The target is a type II bacterial toxin-antitoxin system ParE-like toxin domain-containing protein.

Target sequence: MTHRLAQRPAFKRAYKRLHPNQREAVNDAIRTILADPASGEEKKGDLAGVRVFKFDCIHQTFLLAYTRDDALCTLLSLGPHENFYRDLKG

Starting antibody Fv, numbered sequentially along each chain (H: heavy, L: light, target residues unprefixed): VH: QVQLVQSGAEVKKPGASVKVSCKASGYTFTSSFINWMRQAPGQGLEWMGWIYAKWGTTTYADKFQGRVTFTLDTSISTAYMELSRLRSDDTAVYYCARYVPGSPVFTLRYWGQGTLVTVSS VL: DVVMTQSPLSLPVTLGQPASISCRSSQSHQSYLELAVFHWYLQKPGQSPQLLIYLVSNRASGVPDRFSGSGSGTDFTLKISRVEAEDVGVYYCMQQDLIRRTFGQGTKLEIK

The predicted pose of the binder on its target:
């Protein structure tokens, strides 16, 4: 079962800055998000409707923010834990 | 060590179904995607799809949509591939394979030994 | 769907000589192909396929350094600097995106 996948500019920029092995770790995280409806922590307040998936990206903790409905998964942002939520809100 | 052991060879008649098993050991079964491939005699490898072992979420290659079903029995760490309405051109060796999430090798590292399915009238 | 085209399909090589296999992707879908990666597999006679090169250029564990991979975009190459008898078999390139895996047709390497 496959959702359509969309990428916001912030995600694209962060992804392009990664080293190749980091990008593959992110690809694996996206694959899990698409396959696992319980993935990601659902956020509240200003970020209602957003889910955040935490994963190991070549021995560094990364966060991936996304939204999903029955047909569409949208990748919003990506980065290490530091300042992640400030950047997501900004 | 990670190991995938498949069920034995099968001989089937056209129109029948076949169910091939793939038993995993040496890793956490529910953290993986089990992929299925086949290879007709003298031909190349053909990807059939995958199943996500935690949720049973499936993706089938377009060619097999409607004829193939992937299922799981997580209590015995086993994945199954069932192909229905068999034709003679379904004669092939069928493989299961997986990768280990979080490993630096983000592709099909571990393959089963293959299961020959012969479809003949 | 993506089509992976290998060349040559048959590769007879004298022991000790170099060999080169190319693979080209059709690149027909944009959103998943931005995330696609490329691997090489070897299927020795009578065996299951085994991973040879992952992520374009990384040798899998136990693969000799005479094997190297390179490429970018839609064009990828596997090279063997000096072919040995144990290298016989069928070589497959594979493109992996988030969802699909697509194999090339295979290149049968034989010692002549």

All the structures and binding outcomes that follow are computed by a model, and none has been measured.

## H:Trp55 and H:Pro101

What does H:W55H + H:P101N do to two heavy-chain loops? The mutant ranks worse than the starting design. Originally, H:Trp55 hydrogen-bonds to target Asp36 and rests against Asp36 and Pro37, while H:Pro101 only grazes Asp28. The mutant cannot be placed reliably on the target, and neither change can be blamed alone.

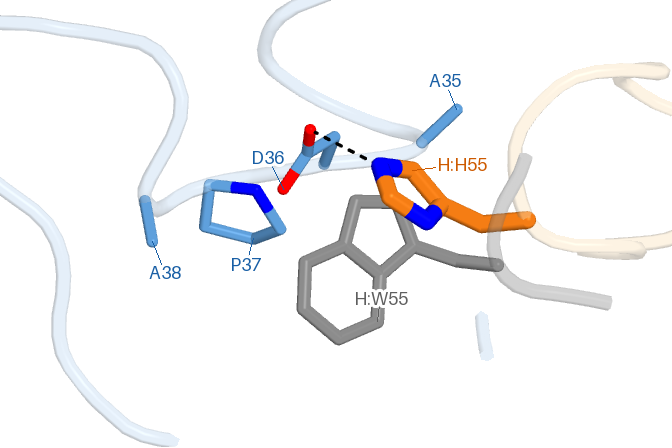
H:W55H near Ala35, Asp36, Pro37 and Ala38, with the old side chain gray, the new one orange and the target blue. Each close-up shows one of several predicted models, with close polar atoms joined by dashes; the text goes by what most predictions agree on, which may be fewer bonds.

## H:Phe33 and H:Trp50

How does H:F33E + H:W50Y fare? Predicted binding is sharply reduced. In the starting design, H:Phe33 lies against Arg31 and Ala35 on a target helix, and H:Trp50 just brushes Ala35. The mutant's modelled complex is too uncertain to show what replaces those contacts.

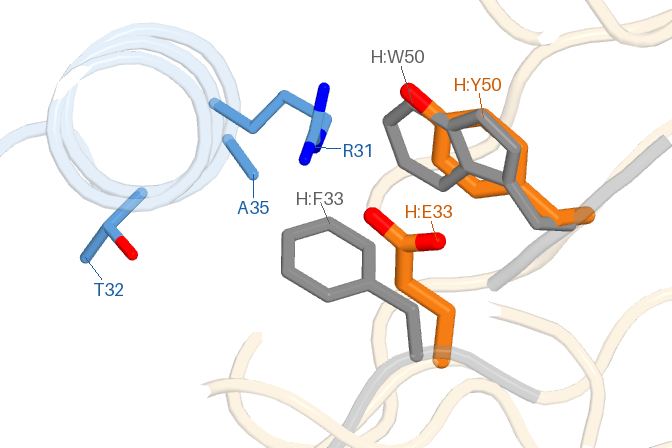
H:F33E + H:W50Y beside target Arg31, Thr32 and Ala35.

## Glutamate at H:52

Can glutamate replace a CDR-H2 tyrosine, as in H:Y52E? This mutant ranks far worse. H:Tyr52 covers target Ala35 and Asp36 and hydrogen-bonds to the aspartate. No dependable structure emerges, but glutamate plausibly gives up the ring's packing while bringing two negative charges together.

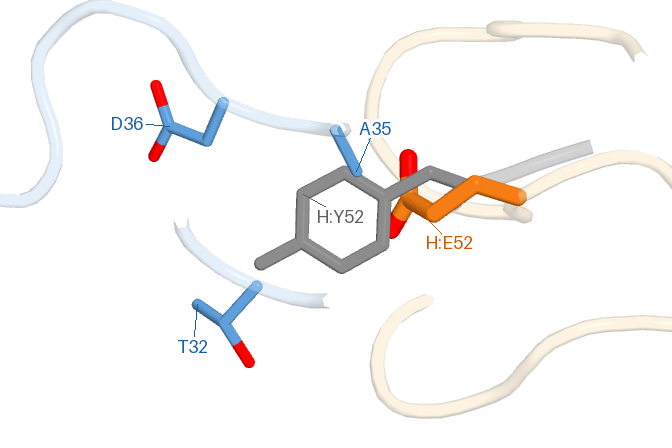
H:Y52E with target Thr32, Ala35 and Asp36.

## Glutamate at H:33

What about H:F33E alone? Predicted affinity decreases steeply, even with H:Trp50 intact. Glutamate might seem a natural partner for target Arg31, yet the model finds no convincing way to seat this mutant. The likely lesson is that Arg31 and Ala35 offer a surface better suited to a flat, nonpolar ring.

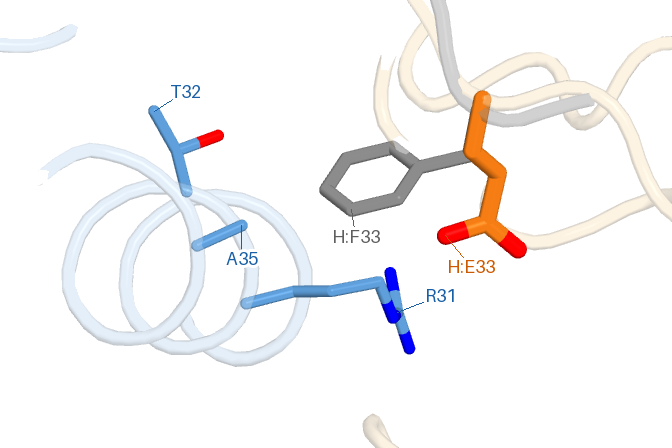
H:F33E overlaid on the earlier design's pose, near target Arg31, Thr32 and Ala35.

## Asparagine at L:32

Does L:Y32N in CDR-L1 make a difference? Predicted binding is essentially unchanged, so the starting design stays. The tyrosine leans on target Leu5, whereas asparagine only skims Gln7. Elsewhere, H:Trp50 gains contact with Met1, which may offset the loss.

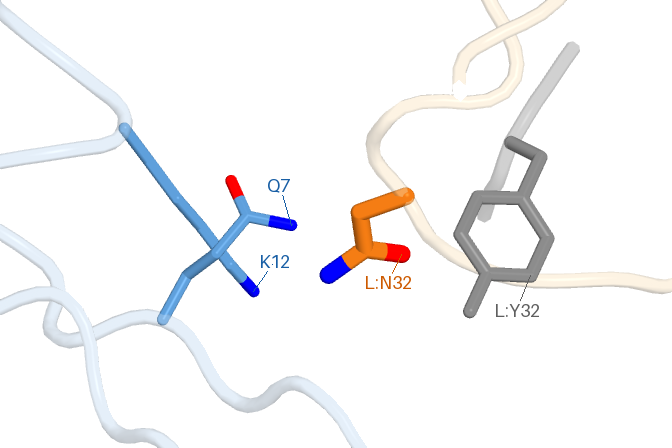
L:Y32N near target Gln7 and Lys12, with the old binder overlaid on the new pose.

## Glutamate at H:99

What happens when H:Y99E puts an acid in CDR-H3? The mutant is predicted to bind more weakly. H:Tyr99 hydrogen-bonds to both Asp28 and Arg31 of the target. The new contacts are uncertain, but any attraction to Arg31 would probably come with repulsion from Asp28.

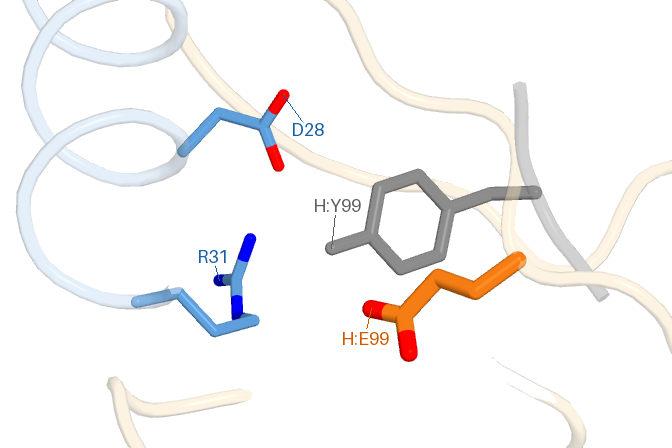
H:Y99E superimposed on the earlier design's pose, beside target Asp28 and Arg31.

## Aspartate at H:99

Does the shorter acid of H:Y99D behave differently? It also ranks worse than the starting design, again without a trustworthy structure. Aspartate presumably lacks the reach of tyrosine, whose hydroxyl can both donate a hydrogen bond to Asp28 and accept one from Arg31.

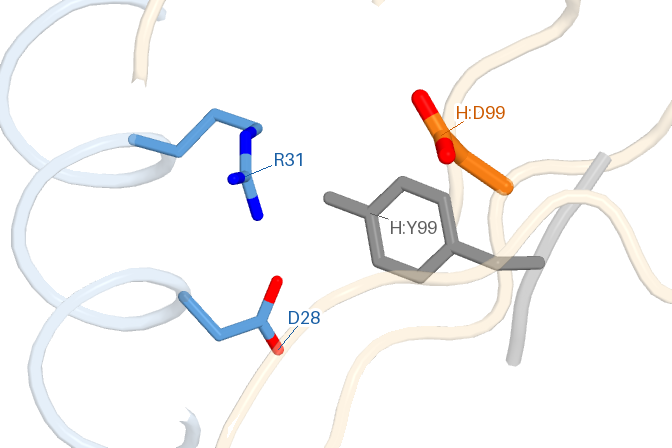
H:Y99D placed on the earlier design's pose, with target Asp28 and Arg31.

## Arginine at H:99

And the opposite charge, H:Y99R? Predicted affinity decreases. Arginine lies against target Asp28 and forms a salt bridge with it, but the tyrosine's hydrogen bonds are gone, as is the one from the H:Gly102 backbone to Asp28. Together, the three substitutions suggest that neutral tyrosine suits this oppositely charged pair better than either charge does.

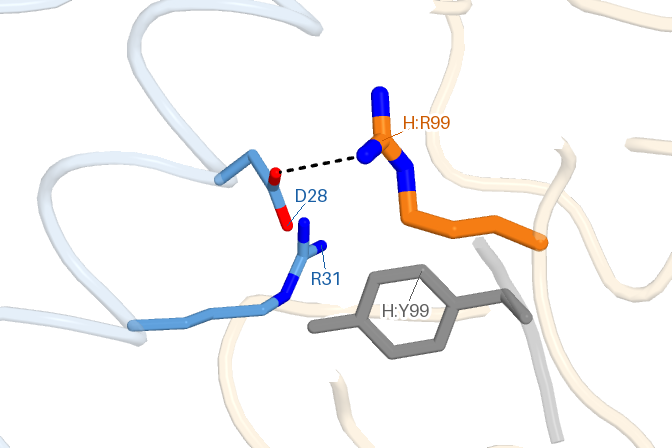
H:Y99R next to target Asp28 and Arg31.

## Glutamate at L:31

How does the complex respond to L:S31E? It ranks about the same, and the change is not kept. Neither serine nor glutamate makes lasting contact with the target, which probably explains the indifference.

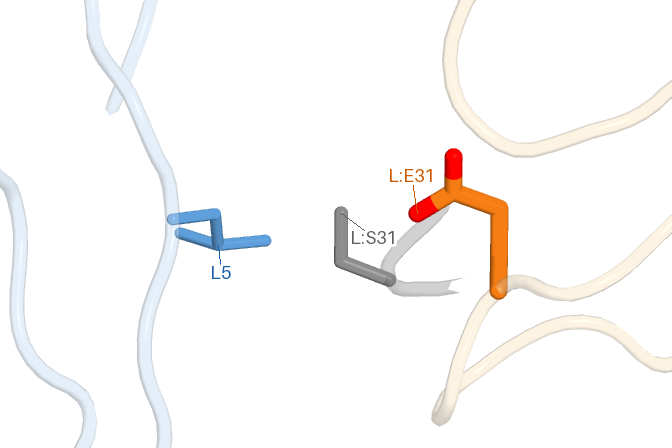
L:S31E shown with target Leu5.

## L:Leu35 and L:Val37

What comes of L:L35F + L:V37S in CDR-L1? Predicted binding is greatly improved, making this the best design so far. L:Leu35 touched target Tyr15 and made a backbone hydrogen bond to Asn27. Phenylalanine keeps both and also nestles against Leu5, Gln7, Phe11, Asn27 and Ile30. L:Ser37 retains valine's contact with Glu24 and adds a hydrogen bond to it.

Nearby, L:Tyr32 gains a hydrogen bond to the Leu5 backbone and L:Glu34 gains one to Gln7, although H:Gly102 loses its bond to Asp28. The ring appears to fill a largely nonpolar hollow while the hydroxyl satisfies a carboxylate, but their contributions cannot be separated.

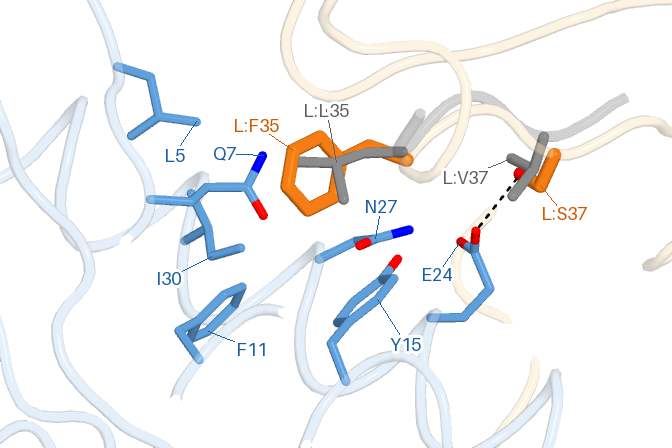
L:L35F + L:V37S among target Leu5, Gln7, Phe11, Tyr15, Glu24, Asn27 and Ile30.

## H:Phe33 and L:Leu98

With that pair carried forward, what does H:F33D + L:L98W do? It is predicted to destabilize the complex severely. Beforehand, H:Phe33 sits against target Arg31 and Ala35, while L:Leu98 meets Asn27 and Ile30 and hydrogen-bonds through its backbone to Arg31. The mutant has no reliable binding geometry. The earlier H:F33E result makes the aspartate a suspect, leaving the tryptophan's effect unknown.

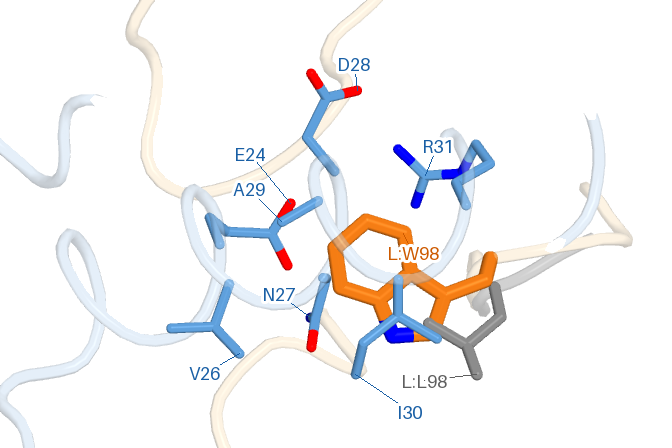
L:L98W overlaid on the earlier design's pose, near target residues including Asn27, Ile30 and Arg31.

## Glycine at L:55

What if L:L55G removes a CDR-L2 side chain? The mutant ranks worse than the best design so far. Leucine rests on target Asn21 and Glu24, whereas glycine holds no consistent contact. Hydrogen bonds from L:Gln96 to Glu24 and from L:Tyr32 to the Leu5 backbone also disappear, so the leucine may help seat the light chain.

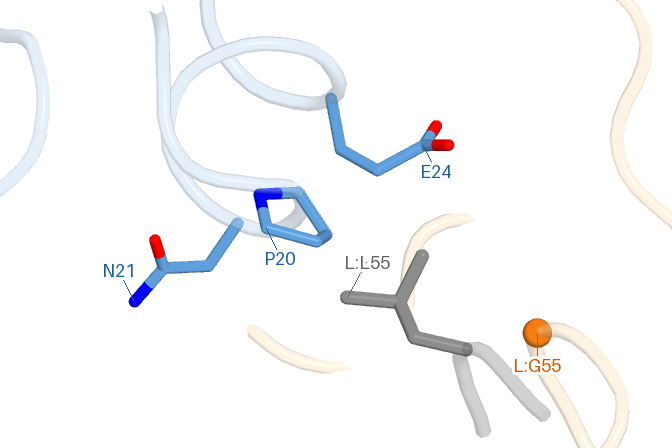
L:L55G beside target Pro20, Asn21 and Glu24.

## Phenylalanine at L:98

How does L:L98F compare? Predicted affinity is about the same, and leucine stays. Phenylalanine preserves the contact with target Ile30 and the backbone hydrogen bond to Arg31, while trading packing against Asn27 for Leu5, Arg31 and Leu34. Touching more of the target does not guarantee a better rank.

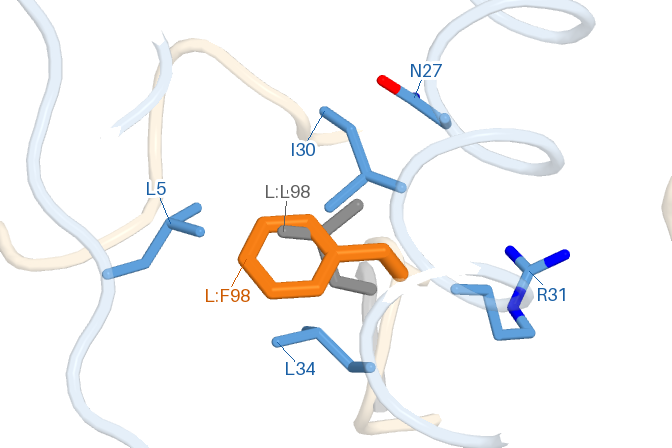
L:L98F with target Leu5, Asn27, Ile30, Arg31 and Leu34.

## Valine at H:55

What follows from the smaller side chain of H:W55V? The mutant is predicted to bind more tightly and becomes the best design so far. Tryptophan had spread across target Asp36, Pro37 and Ala38. Valine touches only Asp36, and the salt bridge from H:Lys54 to Asp36 is lost. However, H:Phe33 and H:Tyr52 now reach Thr32. Less bulk may let these rings settle against the helix, though the contacts do not clearly explain the gain.

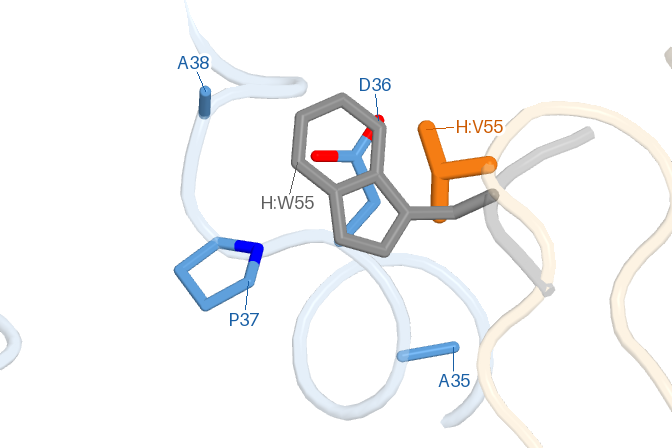
H:W55V near target Ala35, Asp36, Pro37 and Ala38.

## Methionine at H:106

Does swapping a ring for a flexible chain, H:F106M, matter? Predicted binding is effectively unchanged, and the change is set aside. Phenylalanine lies along target Glu24, Ala25 and Asp28. Methionine keeps the latter two contacts, which apparently serves about as well.

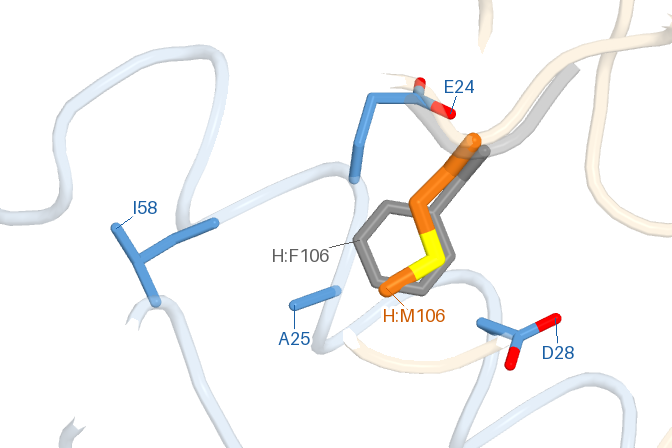
H:F106M with target Glu24, Ala25, Asp28 and Ile58.

## Histidine at H:106

What about a polar ring, H:F106H? Predicted affinity increases, and the change is kept. Histidine covers target Glu24, Ala25 and Asp28 as phenylalanine did, and adds a hydrogen bond to Asp28. That bond, which neither phenylalanine nor methionine offers, is a plausible source of the gain.

Elsewhere, H:Trp50 and H:Thr57 pick up Thr2, and H:Tyr99 presses against Arg31. The recent Thr32 contacts vanish, along with that between L:Leu55 and Asn21.

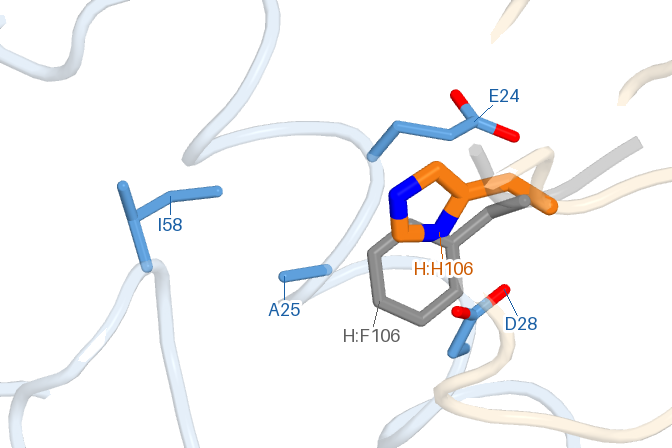
H:F106H beside target Glu24, Ala25, Asp28 and Ile58.

## The resulting design

The best design overall carries H:W55V + H:F106H + L:L35F + L:V37S. It ranks far better than the start, and its interface is modelled with confidence.

Its sequence: VH: QVQLVQSGAEVKKPGASVKVSCKASGYTFTSSFINWMRQAPGQGLEWMGWIYAKVGTTTYADKFQGRVTFTLDTSISTAYMELSRLRSDDTAVYYCARYVPGSPVHTLRYWGQGTLVTVSS VL: DVVMTQSPLSLPVTLGQPASISCRSSQSHQSYLEFASFHWYLQKPGQSPQLLIYLVSNRASGVPDRFSGSGSGTDFTLKISRVEAEDVGVYYCMQQDLIRRTFGQGTKLEIK

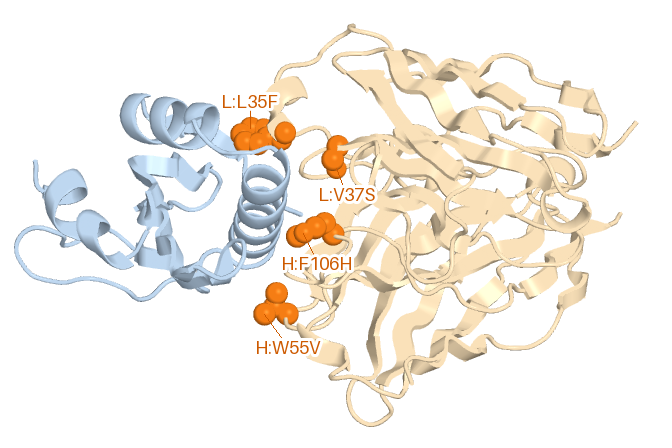
The whole final complex, with the target pale blue, the binder pale orange and side chains that differ from the start as orange spheres.

## What this target wants

The predictions favor a binder that follows the target's helical face from Glu24 to Ala35 and on to Asp36. Aromatic rings at H:33 and H:52 cover the Ala35 end, while tyrosine at H:99 links Asp28 and Arg31. At H:106, histidine is preferred, apparently because it both packs and hydrogen-bonds. At H:55, compact valine outranks tryptophan.

On the light chain, the favored combination is phenylalanine at L:35, reaching toward Leu5, Tyr15 and Ile30, with a small hydrogen-bonding serine at L:37 facing Glu24. Leucine is worth keeping at L:55, and either leucine or phenylalanine serves at L:98. Positions L:31 and L:32 tolerate the changes tried.

The predictions argue against acids at H:33 or H:52, either charge at H:99, and removing the side chain at L:55. On this surface, they favor close packing with well-placed hydrogen bonds over simply matching a nearby charge.